Side-chain replacements in a minibinder against an Agromyces monooxygenase

The starting design was a helical minibinder of 80 residues, modelled with its second and third helices against an antibiotic biosynthesis monooxygenase from Agromyces. All structures and effects on binding described here were computed, and none was measured in a laboratory.

Target sequence: MFIHMSIHVPNPGFEQAVLASMNRVRLAALGTPGLVHIGPWREDGGGRIVGIAMWESRALWEAALPGLFAIAEADDPDGAWHASPPERILLEDAWVMPPDDLVD

Starting design: SHRPLTPEEERIIERLRPAVERAQELVAAGETPSPETRALLREIAPLLMEILAITPDGDVVPPEAPRILDGGFALLASFF

Modelled complex:
Amino acid sequence: MFIHMSIHVPNPGFEQAVLASMNRVRLAALGTPGLVHIGPWREDGGGRIVGIAMWESRALWEAALPGLFAIAEADDPDGAWHASPPERILLEDAWVMPPDDLVD
Amino acid sequence: SHRPLTPEEERIIERLRPAVERAQELVAAGETPSPETRALLREIAPLLMEILAITPDGDVVPPEAPRILDGGFALLASFF
Repeated sequence: MFIHMSIHVPNPGFEQAVLASMNRVRLAALGTPGLVHIGPWREDGGGRIVGIAMWESRALWEAALPGLFAIAEADDPDGAWHASPPERILLEDAWVMPPDDLVD
Repeated sequence: SHRPLTPEEERIIERLRPAVERAQELVAAGETPSPETRALLREIAPLLMEILAITPDGDVVPPEAPRILDGGFALLASFF
């Protein structure tokens, strides 16, 4: 399992534009091989917007990424919606499989 | 061991290398993506799509190519 997370702090007045773009990326990504989940999340009690994309593997994420980037870049080609780059967090699973009884 | 790159793969990597390396320098130097950085990313994305389309999964290629590709993916991920 591989997760691509991005933390956005939009410039004032651009929150809805960022959310609309992230939803367009989500819709374009539906049905992509290996996609488990993708979408924007609002920070509860704050102003940050968090993109979370969950993939079966890093390789499947890498294959999809250039196309999804192109959609997002086309929406804000001048980078006007953000004062600074979104913070990127790449995660892999750290789960431990129980030793017995779960293998069928 | 690894197989050599095809001529098509070599052309794509030769275009990717300077764009990826320059974009990495610019990102490391600043907190806000410059217009130059964004232009480089717009060049990098289609090249990554192109090389993914012609490189079979599981092929072992010279290690510089995976390093450049990984750099390109990390750059694009920063703006997704």

Binder residues L41, A45, L48, M49, F73, L76 and F79 formed a nonpolar face over the target helix carrying L65, P66 and F69. On one side, binder R38 and R42 made salt bridges to target E73 and hydrogen bonds to the backbone of the following loop. On the other, the backbones of binder A77 and F80 bonded to the target strand residues H4 and S6. Each variant was built on and compared with the best design so far, called the reference.

L41W, in the binder's second helix, was predicted to be deleterious. The leucine had rested against target F69, whereas the tryptophan variant could not be placed on the target with confidence. The larger side chain may not have fitted, but no reliable contacts were available to show this.

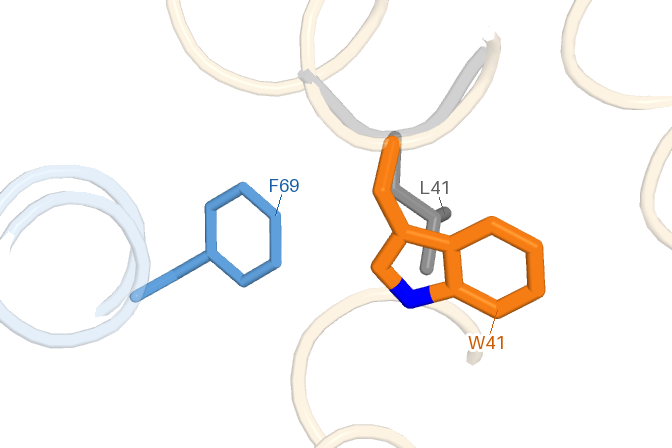
Binder L41W beside target F69, with the old side chain in gray, the new one in orange and the target in blue. Each close-up shows one of several predicted models, with close polar atoms joined by dashes; the text follows the consensus of the predictions, so the two can differ.

A45V+L76Y ranked far worse than the reference. Binder A45, in the second helix, and L76, in the third, had both met target P66 and F69, with the leucine also reaching target L65. No dependable binding mode emerged for the variant. Both replacements added bulk, which suggested crowding, although their effects could not be separated.

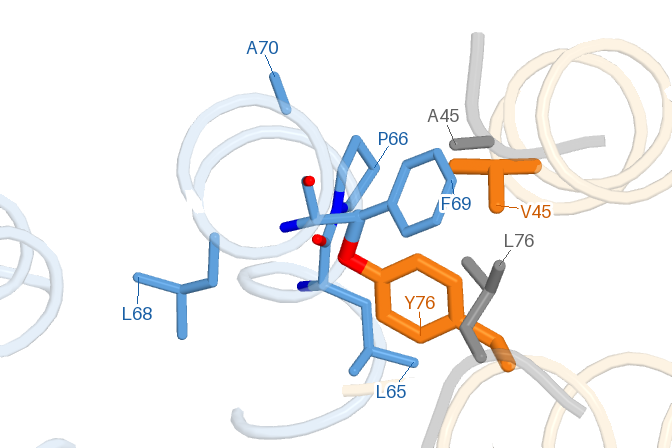
Binder A45V+L76Y with target L65, P66, L68 and F69.

P33R, in the binder loop before the second helix, was predicted to stabilize the complex greatly. Proline had leaned on target P85, while arginine hydrogen-bonded to the backbone of target D75. Binder R38 also shifted, gaining bonds to the backbones of target E73 and D75 and losing that to P77. Exposed backbone carbonyls probably favored a hydrogen-bond donor, which proline lacks. This variant became the reference.

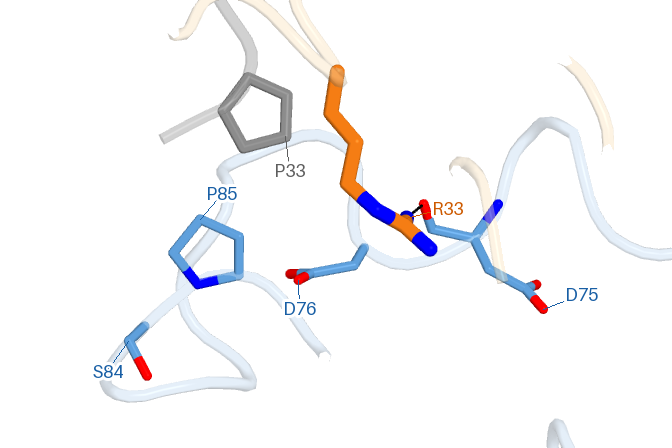
Binder P33R with target D75, D76, S84 and P85.

Computed binding went down with F73V in the third helix. The phenylalanine had spanned target W61, E62 and L65, but valine fell short of L65. Nearby, binder A77 lost its backbone bond to target H4 and its contact with R88, suggesting that the large ring helped seat this helix.

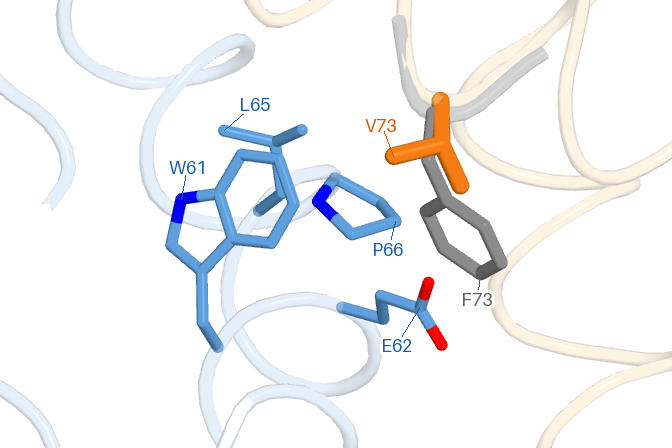
Binder F73V with target W61, E62, L65 and P66.

S78A, near the end of the same helix, was expected to hurt binding. The serine had hydrogen-bonded to target R88, which alanine only grazed, and binder F73 lost contact with target W61. The hydroxyl appeared to be a useful partner for the target's arginine.

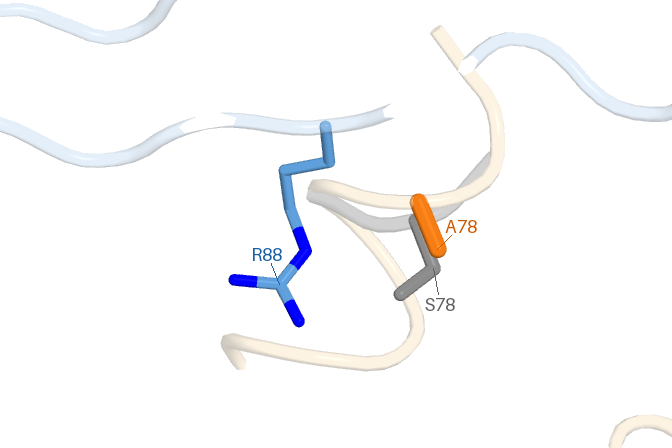
Binder S78A beside target R88.

The neighboring replacement F79M was predicted to be strongly deleterious. The ring had lain across target F69, A72 and E73, of which methionine retained only F69. Hydrogen bonds from binder R38 to target D75 and from binder A77 to target H4 also disappeared. A flexible chain was apparently a poor substitute for a broad aromatic surface.

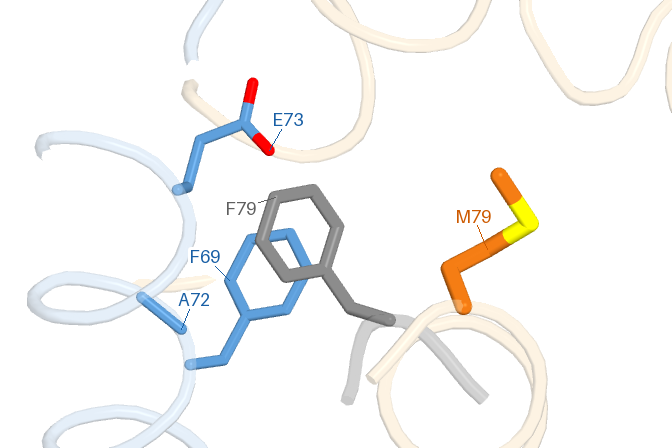
Binder F79M with target F69, A72 and E73.

F79Y ranked worse than the reference. Tyrosine kept target F69 and E73 but lost A72, and binder A77 gave up its backbone bond to target H4 and its contact with R88. The penalty was smaller than for methionine, consistent with a site that favored a ring but accommodated the added hydroxyl poorly.

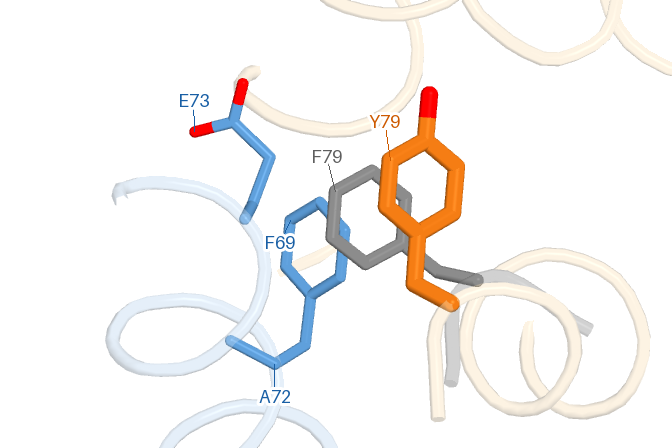
Binder F79Y with target F69, A72 and E73.

In the binder loop, R33F was predicted to destabilize the complex. Phenylalanine settled against target G79, H82 and P85 in place of the arginine's bond to the D75 backbone, and binder R38 lost its own bond there. Nonpolar contact seemed not to compensate for hydrogen bonding along this target loop.

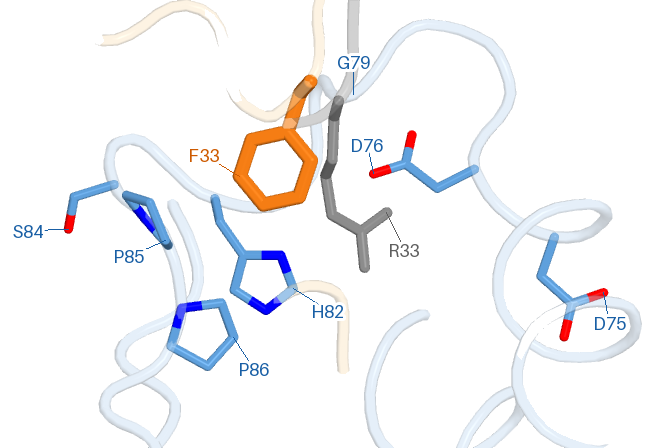
Binder R33F with target D75, G79, H82 and P85.

M49N, in the second helix, was predicted to be neutral. Asparagine touched target P66 as methionine had, so this position did not appear to need a long hydrophobic side chain. The reference kept its methionine.

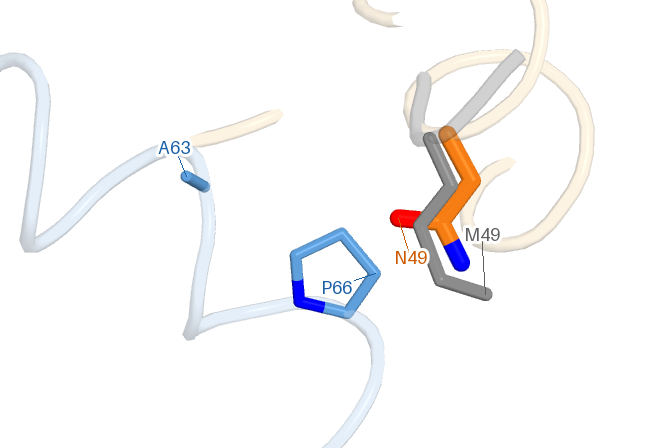
Binder M49N with target A63 and P66.

At the binder's C-terminus, F79Y+F80M lowered computed binding. Binder residue 79 moved from target F69, A72 and E73 to P85. At binder position 80, methionine retained target H4, L68 and F69 and added a backbone bond to S6, but lost the phenylalanine's contacts with V25, L65 and A72. Since F79Y alone had also ranked worse, the methionine was not necessarily responsible.

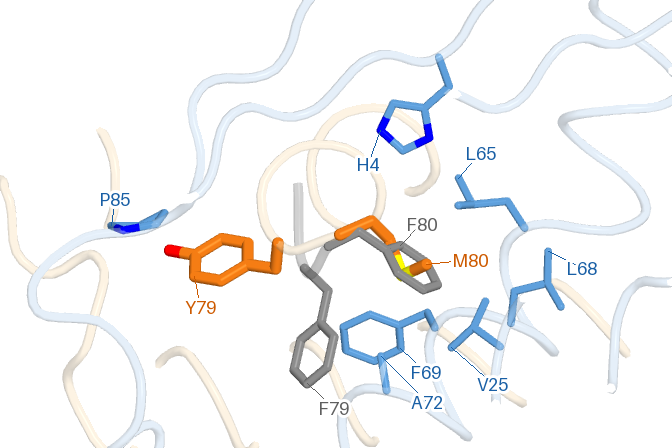
Binder F79Y+F80M with target H4, V25, L65, L68, F69, A72 and P85.

R33Y+F80M was expected to hurt binding severely. Tyrosine lay against target H82, S84 and P85 without the arginine's bond to D75, and methionine did not reach target V25 or A72. Binder R38 also lost its bonds to the backbones of target E73 and D75. The loop changes resembled those with R33F, but neither replacement was tested alone.

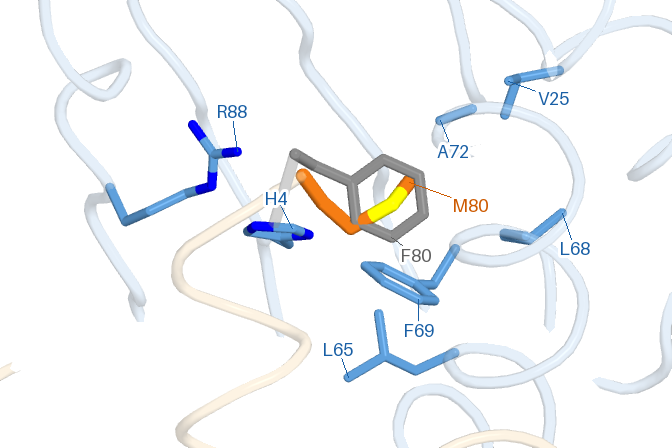
Binder F80M, from R33Y+F80M, with target H4, V25, L65, L68, F69 and A72.

The combination R33N+F79Y ranked far worse. Asparagine bonded to the backbones of target G79 and H82 instead of D75, while tyrosine kept target F69 and exchanged A72 and E73 for P85. The earlier F79Y result could account for part of the decline, but the contacts did not clearly explain its size.

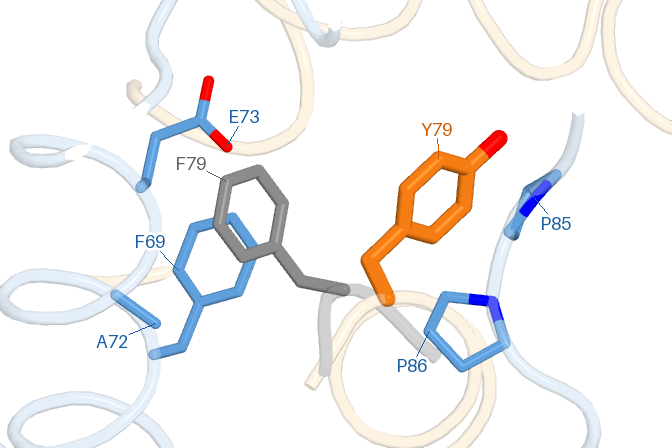
Binder F79Y, from R33N+F79Y, with target F69, A72, E73 and P85.

With M49L+F73S, computed binding fell sharply. Leucine preserved the contact with target P66, whereas serine kept only target E62 and lost W61 and L65. Removal of the ring was the likelier cause, given the results for F73V and M49N, although this pair did not isolate it.

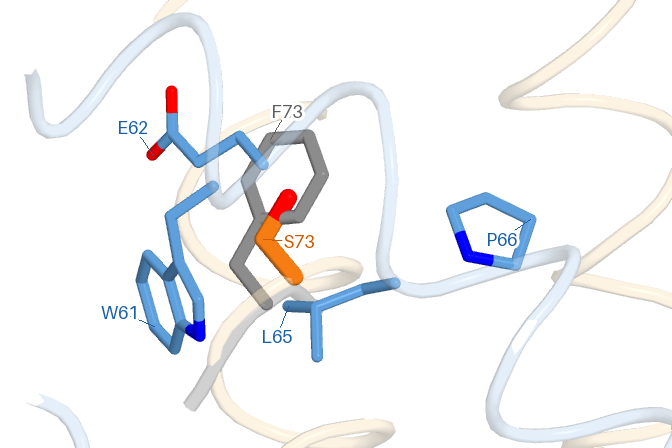
Binder F73S, from M49L+F73S, with target W61, E62, L65 and P66.

F73N on its own was predicted to destabilize the complex greatly. Like serine, asparagine reached only target E62, and binder A77 lost its backbone bond to target H4 and its contact with R88. The order of phenylalanine, then valine, then asparagine suggested that this position depended on hydrophobic coverage of the target helix.

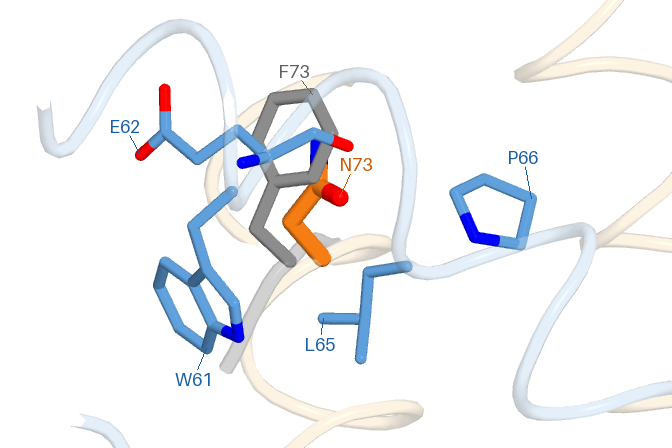
Binder F73N with target W61, E62, L65 and P66.

A74D+F80M was predicted to be beneficial. In the third helix, alanine had scarcely reached target R88, whereas aspartate formed a salt bridge and a backbone hydrogen bond with it. Methionine covered less of the target than phenylalanine had, retaining L68 and F69, but its backbone bonded to S6 as well as H8. Binder R33 now bonded to target G79, and binder F79 met target P85. The new charge pair was a plausible source of the gain, though A74D was not tested alone. Both replacements entered the reference.

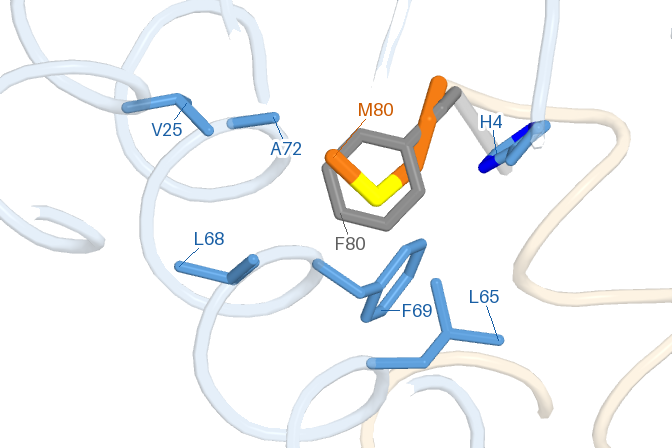
Binder F80M, from A74D+F80M, with target H4, V25, L65, L68, F69 and A72.

Against this reference, R33N ranked about the same and was not retained. Asparagine reproduced the arginine's bond to the backbone of target G79 and added another to H82. In this background, donating a hydrogen bond to the target loop seemed to matter more than carrying a positive charge.

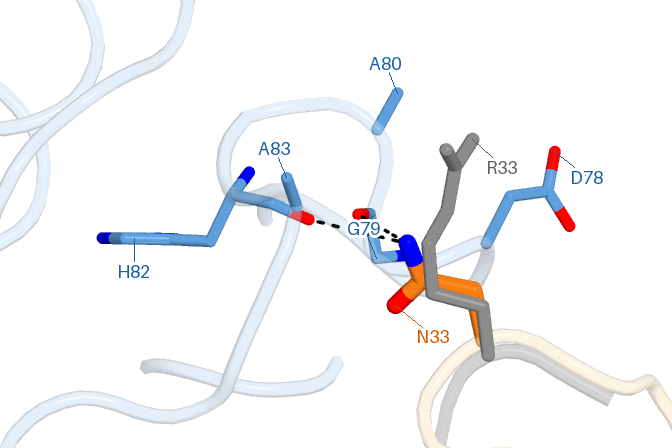
Binder R33N with target D78, G79, A80, H82 and A83.

L41Q+A77Y was predicted to be highly deleterious, and the placement of the binder became uncertain. Binder L41 had covered target F69, while binder A77 had sat against target W61 and R88 with its backbone bonded to H4. A polar group on the aromatic patch, a large ring in a small space, or both could have been responsible.

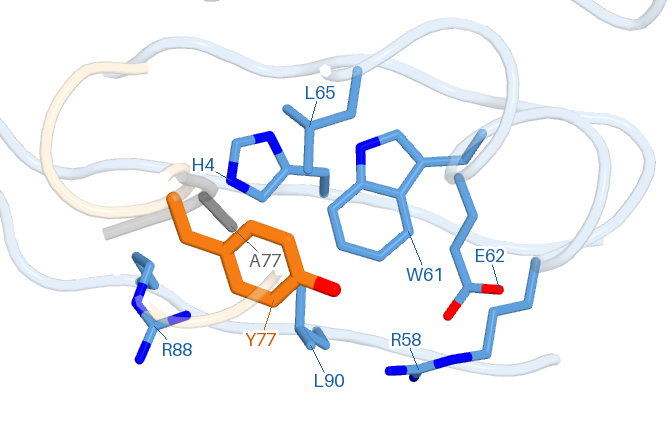
Binder A77Y, from L41Q+A77Y, with target H4, W61, L65 and R88.

Computed binding went up with P66R+A77S, both in the binder's third helix. Binder P66 had made no consistent target contact, and the arginine only brushed target E62. Serine preserved the backbone bond to target H4 and the contact with W61, while reaching L65 and hydrogen-bonding to R88. Binder L52 also gained contact with target A63 and P66. The added hydroxyl or the removal of a proline from a helix might each have contributed, and both replacements were kept.

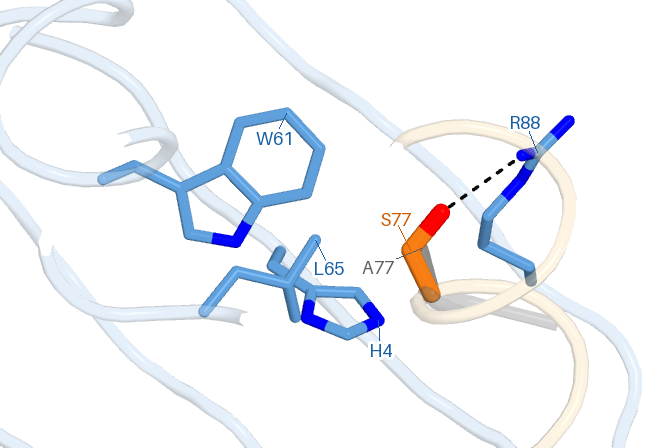
Binder A77S, from P66R+A77S, with target H4, W61, L65 and R88.

The best design overall carried P33R+P66R+A74D+A77S+F80M. It ranked far better than the starting design, and its interface was predicted with confidence.

Final design: SHRPLTPEEERIIERLRPAVERAQELVAAGETRSPETRALLREIAPLLMEILAITPDGDVVPPEARRILDGGFDLLSSFM

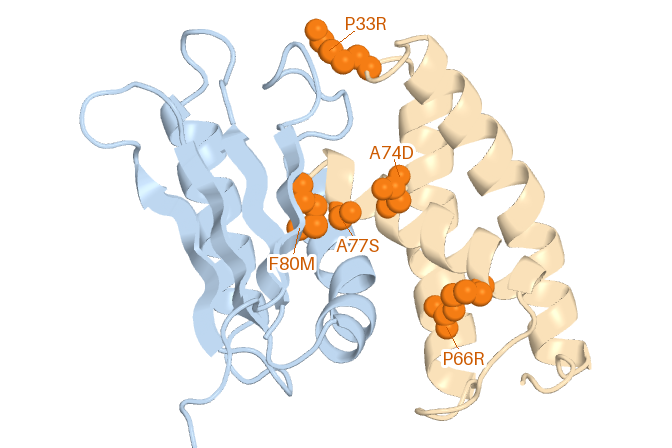
The final complex, with the target in pale blue, the binder in pale orange and side chains that differ from the start as orange spheres.

For this target, the predictions favored a closely fitted nonpolar face over target L65, P66 and F69, supplied by binder L41, A45, F73 and L76. Phenylalanine was preferred at binder positions 73 and 79. Around that face they favored polar partners: arginines at binder positions 38 and 42, which were never varied, paired with target E73, and a donor such as arginine or asparagine at binder position 33 engaged the target's loop backbone. Target R88 was best met by short acidic or hydroxyl-bearing residues, here binder D74, S77 and S78, although only S78 was tested individually. Binder position 49 tolerated asparagine, and position 80 held the target strand through its backbone with either phenylalanine or methionine.

The predictions disfavored smaller or polar side chains at binder position 73, methionine or tyrosine at 79, proline or aromatic residues at 33, tryptophan at 41 and loss of the hydroxyl at 78. On the evidence of paired replacements only, they also argued against glutamine at binder position 41, added bulk at 45 and 76, and a large ring at 77.